A histidine on a helix of the target, flanked by glycine and alanine that leave room for large side chains to approach, marked the binding site. The target was an antibiotic biosynthesis monooxygenase from Croceimicrobium, possibly a single domain of it, and the binder was a 92-residue minibinder. All structures and binding effects were computed estimates, not measurements.

Target sequence: MITHWKGDPPTAPYYAVIFISQKSEQLDGYAEADAEMMSEAQKQEGYLGYSSSGEPKQGIFISYWKDQESIQKWRAHSGHIQAKQNGKQSWYNYYHSIIAKVERSVIHGEWLEGIQ

Starting binder sequence: HLSPKEELRIALRALREAKRTGRYDREEVLDALRRFVEALENGKDRSFIGLFESEAEFDEFWELAAEFFVKDMELHDRLMAAIFQMAKRARQ

Predicted structure:
Amino acid sequence: MITHWKGDPPTAPYYAVIFISQKSEQLDGYAEADAEMMSEAQKQEGYLGYSSSGEPKQGIFISYWKDQESIQKWRAHSGHIQAKQNGKQSWYNYYHSIIAKVERSVIHGEWLEGIQ
Amino acid sequence: HLSPKEELRIALRALREAKRTGRYDREEVLDALRRFVEALENGKDRSFIGLFESEAEFDEFWELAAEFFVKDMELHDRLMAAIFQMAKRARQ
């Protein structure tokens, strides 16, 4: 599935952090750091899940949170990881971070994998 | 006009004192952090982690500053933007 909930899909309202990015040519260590970020996000109080476009060079990643306090604590935690990594190399040419409140959410159908 | 490294020393001293005593002037600590971020924004540094004496000191800074970043999103955003620019300069 493109969207991965930690548990059952949440009832609105909740929050989305949207990360729109374009990666640079320097991606050494990215896969490991990304896996660490995902592992750490799942441990955070208020984490609800994520959605990802799955594009290799540029894409959209969305994480879902119960409230803004959870988002700010996560940003402080993930900023530590990012600052350490970006001090050695930059993986992004560009990123755009958005915090949005989800007032309504509806899920229909099933996401089909494996279509070429 | 202090360098980013000199401002970091001041900010670390303020952060350490705030942690040790539990009694701190929040605005004084925030002012030290703001001066540090401003020095980074005005400078040409190419490595954020290189400003620290060690990786342990880098980790300490972030751990101590976290509560201030939770309360001041703009300061956190400014710091992350400055670090992003330093990483870009290092790539050039």

Replacements were made in the binder, each time in the current lead, initially the starting design.

## Trial 1

The variant with F to Q at position 58, in helix 3, was predicted to bind less strongly. The phenylalanine had rested against target H80, A83 and K84, whereas glutamine only grazed A83. A polar amide apparently could not substitute for the broad, nonpolar ring.

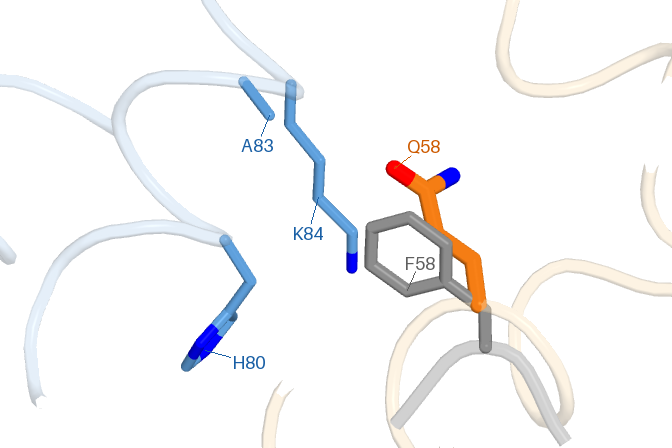
F to Q at position 58 near target H80, A83 and K84, with the old side chain gray, the new one orange and target residues blue. Dashes in these pictures mark polar contacts in a single prediction; the description keeps to bonds found in a majority of the models.

## Trial 2

Relative to the current lead, D to Y at position 59, in helix 3, lowered predicted affinity. Aspartate had formed a hydrogen bond with target H80 and a salt bridge with K84. Tyrosine still touched H80 and hydrogen-bonded to K84, but the loss of the charge pair and the histidine bond plausibly outweighed this.

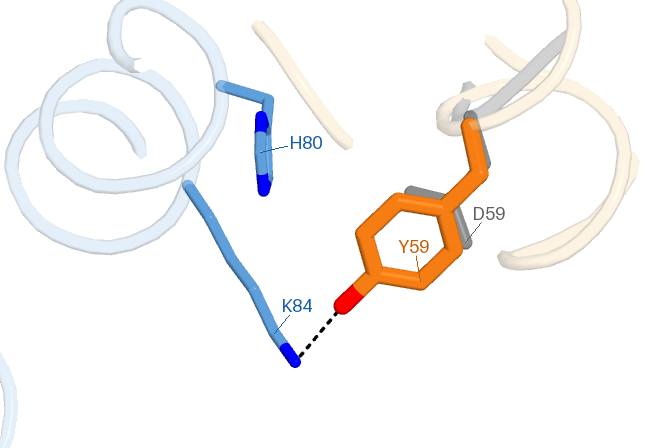
D to Y at position 59 near target H80 and K84.

## Trial 3

With R to K at position 91, in helix 4, the modelled association was on par with the current lead. Lysine kept contact with target Q26 and reached S90, but lacked arginine's hydrogen bond to N93, which therefore seemed dispensable. The replacement was not retained.

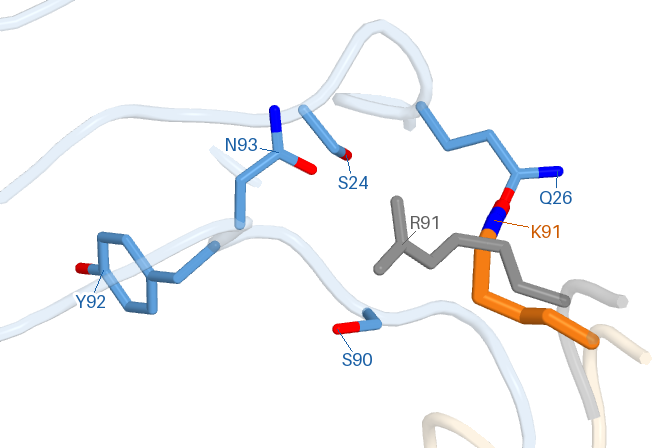
R to K at position 91 near target Q26, S90 and N93.

## Trial 4

Introducing F to S at position 58, A to I at 66, M to H at 73 and F to W at 84 gave a weaker predicted binder. The variant could not be placed reliably on the target. Removing the ring at 58 was a plausible cause, given trial 1, but the helix 4 contacts with target Q72, Y92 and Y95 could also have suffered.

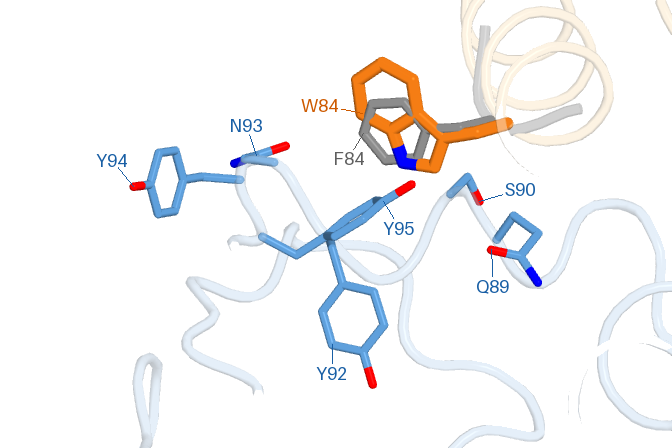
F to W at position 84 near target Y92 and Y95.

## Trial 5

The binder bearing W to L at position 62, in helix 3, underperformed the current lead in the prediction. Tryptophan had lain across target G79, H80 and A83, and leucine yielded no dependable binding geometry. The surface exposed by glycine may suit a flat ring better than a short, branched chain.

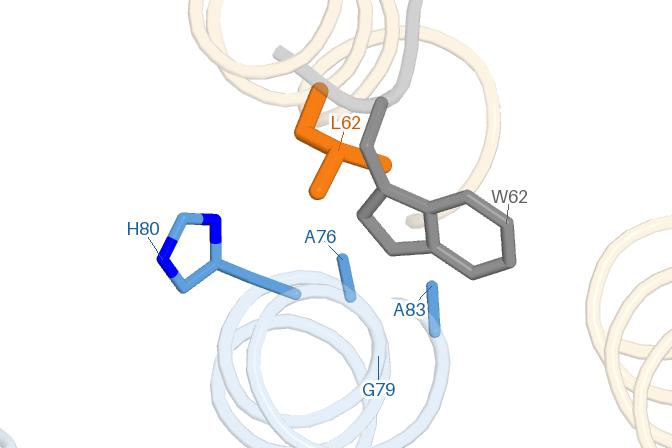
W to L at position 62 near target G79, H80 and A83.

## Trial 6

For I to W at position 83, in helix 4, computed binding went down. Isoleucine had touched target A83, while the variant's placement was uncertain. The much larger indole may not have fitted so close to the target helix.

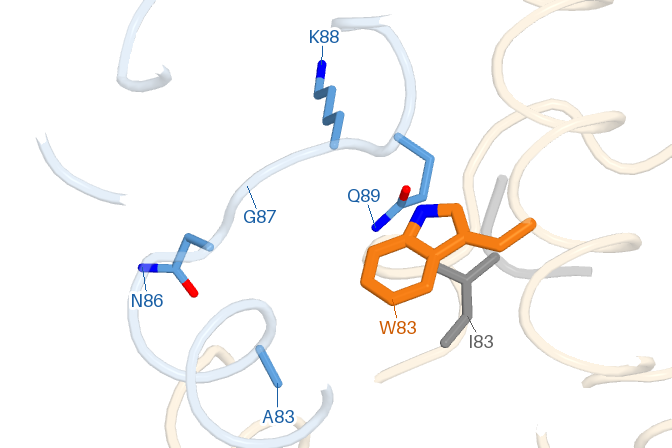
I to W at position 83 near target A83, N86 and G87.

## Trial 7

The variant with F to K at position 48, F to E at 58, I to F at 83 and A to V at 87 was expected to bind less strongly. No reliable complex emerged. The variant lost the ring at 58 and added bulk opposite target A83 and S90, partly echoing trials 1 and 6, although no single cause was isolated.

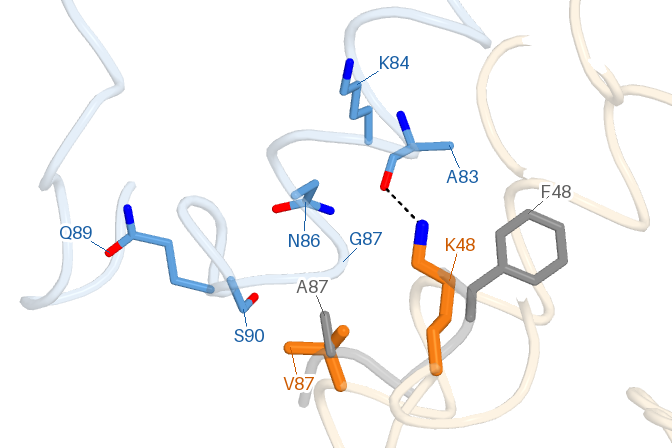
A to V at position 87 and F to K at 48 near target A83, G87 and S90.

## Trial 8

Against the current lead, W to Y at position 62 raised predicted affinity greatly. Tyrosine covered the same target residues, G79, H80 and A83, and binder M80 gained contact with target Q82. The smaller ring may have seated better, though the contacts did not explain so large a gain. This variant became the current lead.

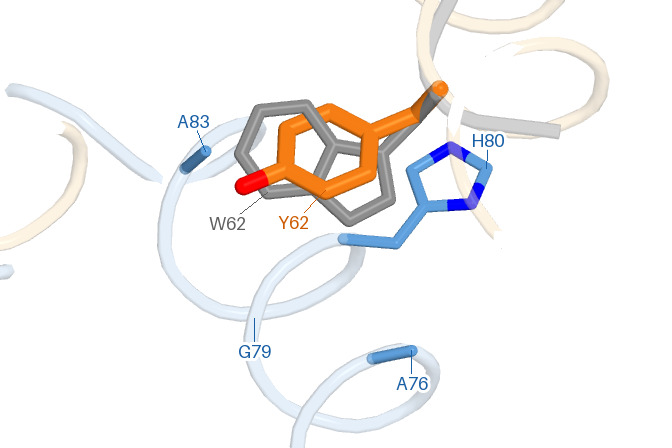
W to Y at position 62 near target G79, H80 and A83.

## Trial 9

For the binder carrying F to T at position 58, D to E at 59 and Y to F at 62, modelled association was strongly disfavored. Threonine made no stable target contact, and glutamate, despite its charge, lost the hydrogen bond to target H80 and the salt bridge to K84. Phenylalanine kept the contacts of tyrosine, so the value of the hydroxyl remained unresolved.

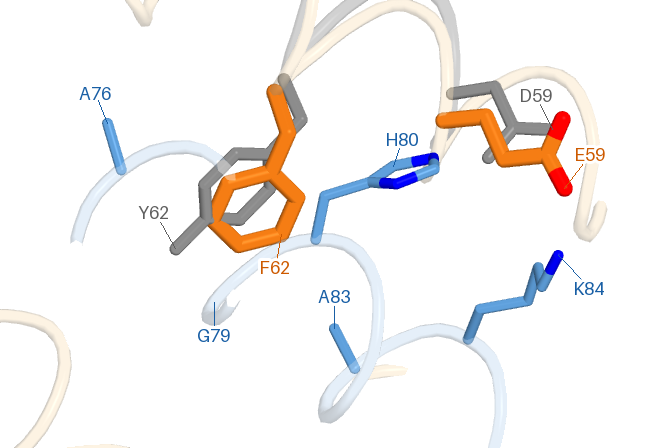
Y to F at position 62 and D to E at 59 near target G79, H80 and K84.

## Trial 10

Introducing M to L at position 73, in helix 4, left predicted binding about the same. Leucine touched target Q72 but no longer R75, suggesting that nonpolar contact with that arginine added little. Methionine was kept.

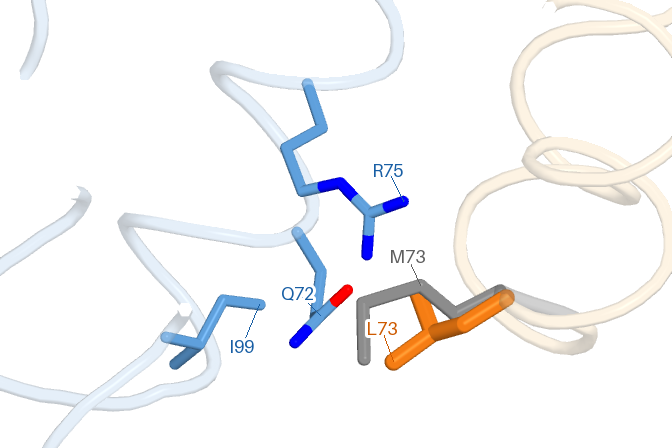
M to L at position 73 near target Q72 and R75.

## Trial 11

The binder bearing F to Y at position 58, Y to W at 62, V to L at 70 and I to L at 83 was predicted to fall far short of the current lead. Its position on the target was unresolved. Reversing trial 8 probably contributed, and enlarging the side chains facing target H80 and Q72 may have added crowding.

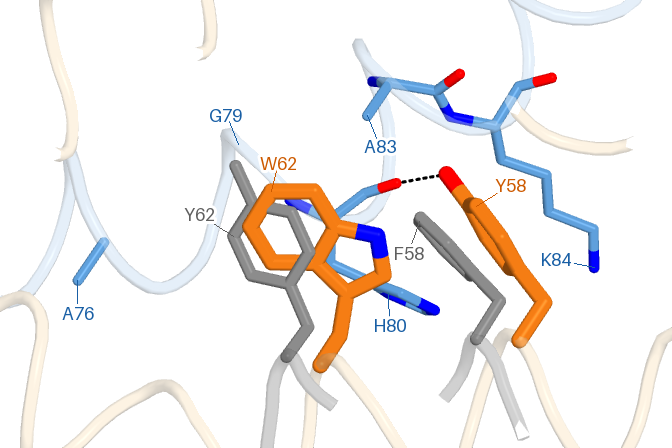
F to Y at position 58 and Y to W at 62 near target H80, A83 and K84.

## Trial 12

For S to D at position 47, I to M at 49 and M to Q at 73, computed binding went up. In the binder's loop, methionine settled against target K84 and G87, where isoleucine had made only glancing contact, while aspartate merely brushed G87. Glutamine added a hydrogen bond to target R75. Longer reach and a polar partner for arginine could each have helped, and all three replacements entered the current lead.

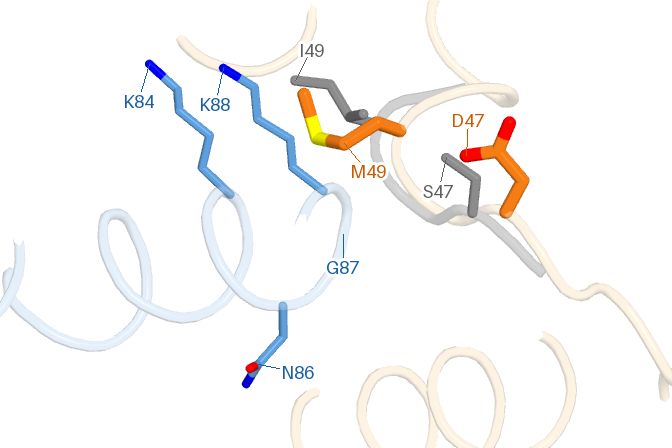
I to M at position 49 and S to D at 47 near target K84 and G87.

## Trial 13

The variant with E to L at position 55, D to L at 77 and F to G at 84 was predicted to bind far less strongly. No trustworthy arrangement was found. The leucines could not reproduce the salt bridges to target K88 and R75, and glycine removed the ring that had met Y92, N93 and Y95, possibly also loosening helix 4.

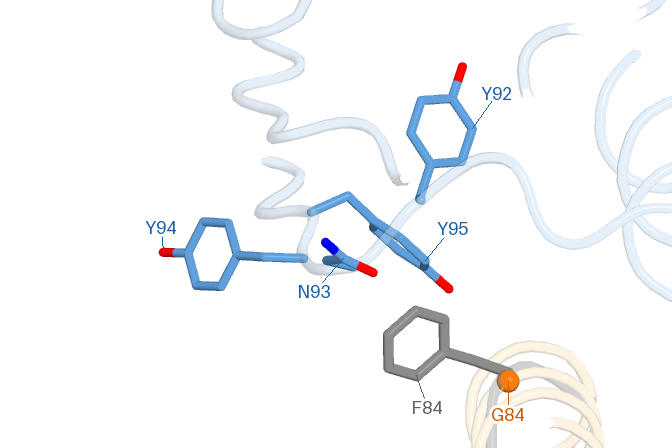
F to G at position 84, laid onto the earlier design's pose, near target Y92, N93 and Y95.

## Trial 14

With the current lead as baseline, F to H at position 48, M to H at 49, F to Y at 58 and R to I at 91 sharply lowered predicted affinity. The variant had no well-defined placement. The loop facing target K84 and G87 became more polar, and isoleucine could not supply arginine's side-chain hydrogen bonds to S90 and N93. Tyrosine at 58 was again suspect, but was never tested alone.

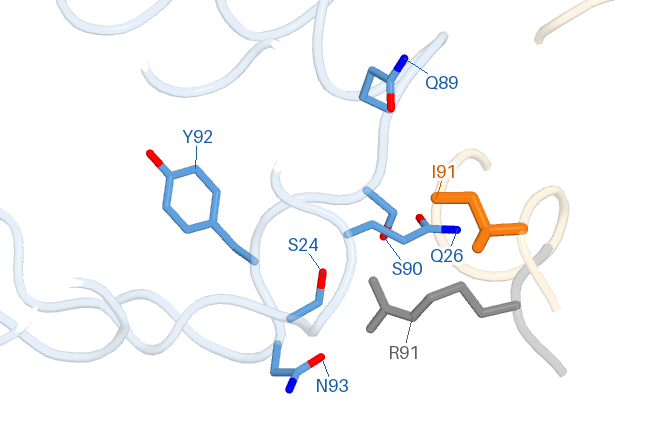
R to I at position 91, laid onto the earlier design's pose, near target S90 and N93.

## Trial 15

With A to G at position 66, M to Y at 80 and F to L at 84, modelled association was disfavored relative to the current lead. Tyrosine hydrogen-bonded to target Q82 and N86 but abandoned G79 and A83. Leucine kept Y95 and reached N86 but lost Y92 and N93, while glycine, like alanine, only skimmed A76. The new bonds apparently did not repay the lost packing.

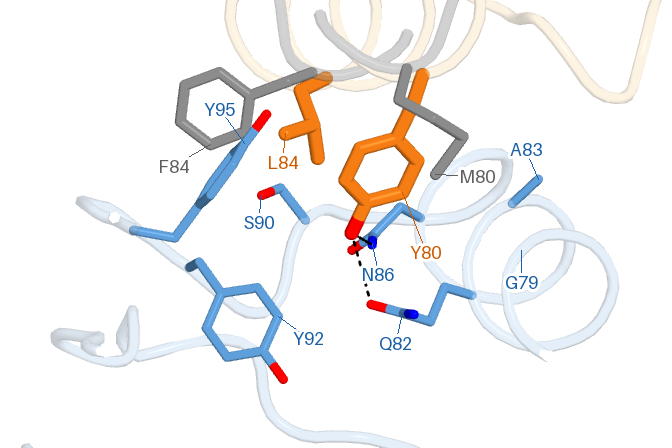
M to Y at position 80 and F to L at 84 near target Q82, N86 and Y95.

## Trial 16

Introducing E to D at position 55, A to E at 66, H to F at 76 and R to Q at 91 gave a stronger predicted binder. Aspartate kept the salt bridge to target K88 and added contact with K84. Glutamate reached target H77 with a hydrogen bond, and phenylalanine spread from A76 onto R75 and G79. Glutamine traded bonds to target S90 and N93 for one to Q26, while binder Y62 gained a hydrogen bond to the backbone of target A76.

Fuller coverage of the target helix was a plausible explanation, although credit could not be divided. All four replacements entered the current lead.

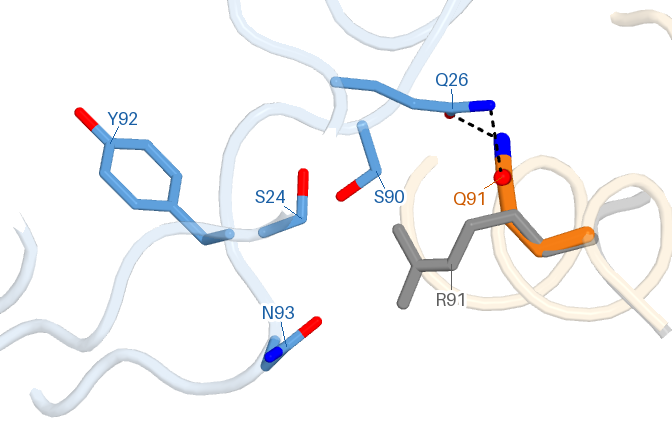
R to Q at position 91 near target Q26, S90 and N93.

## Trial 17

The binder bearing M to E at position 49, D to Y at 55, D to Y at 59 and V to W at 70 greatly underperformed the current lead in the prediction. It could not be positioned with confidence. The aspartates paired with target K88 and K84 were gone, and tryptophan may have crowded Q72, K73 and A76.

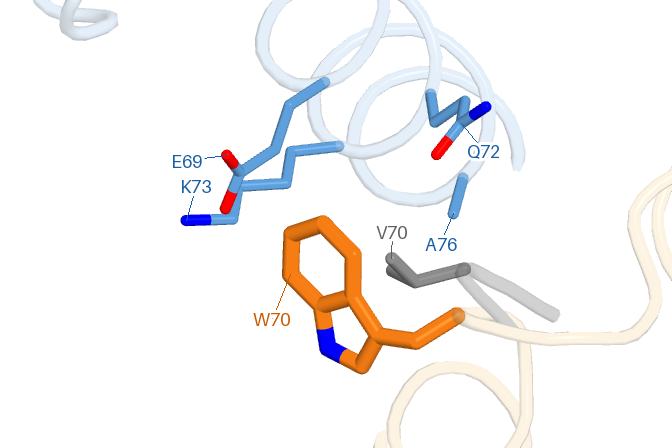
V to W at position 70, laid onto the earlier design's pose, near target Q72, K73 and A76.

## Trial 18

For F to Q at position 76, M to Y at 80 and F to W at 84, computed binding went down steeply. Glutamine bonded to the backbone of target R75, tyrosine to N86, and tryptophan to S90 and the Y92 backbone. However, positions 76 and 80 both left target G79, and binder Y62 and E66 lost their hydrogen bonds. As in trial 15, new polar contacts seemed a poor exchange for close packing.

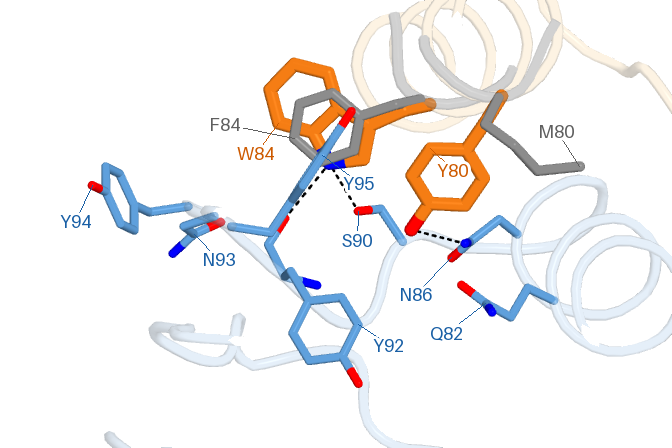
M to Y at position 80 and F to W at 84 near target N86, S90, Y92 and Y95.

## Final design and target preferences

The best design came from trial 16 and combined the replacements of trials 8, 12 and 16. Its modelled interface was well defined, and its predicted binding far exceeded that of the start.

Final binder sequence: HLSPKEELRIALRALREAKRTGRYDREEVLDALRRFVEALENGKDRDFMGLFESDAEFDEFYELAEEFFVKDQELFDRLMAAIFQMAKRAQQ

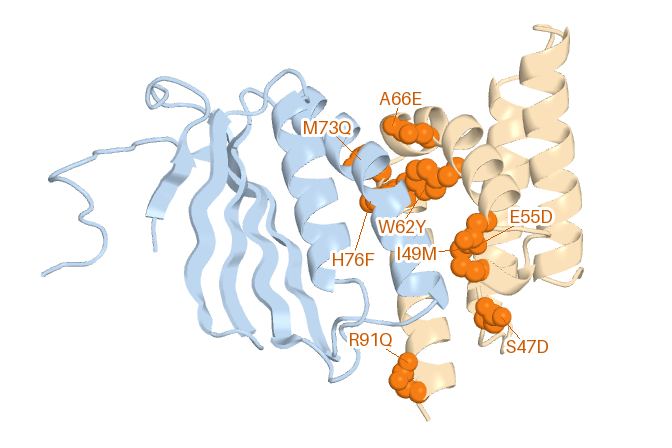
The final complex, with the target pale blue, the binder pale orange and side chains differing from the start as orange spheres.

The predictions favored aromatic cover over target G79, H80, A83 and K84, supplied by phenylalanine at binder position 58 and tyrosine at 62. Beside these, they favored aspartate at 59, facing target H80 and K84.

Other preferences rested on grouped replacements and were less certain. They included binder M49, F76, M80 and F84 for packing, D55 and D77 opposite target K88 and R75, and binder E66 and Q73 as hydrogen-bond partners for target H77 and R75. Position 91 accommodated several long polar side chains.

The predictions argued against losing the rings at 58 or 62, adding bulk at 83, removing the acids facing the target's basic residues, and giving up packing on target G79 for extra hydrogen bonds.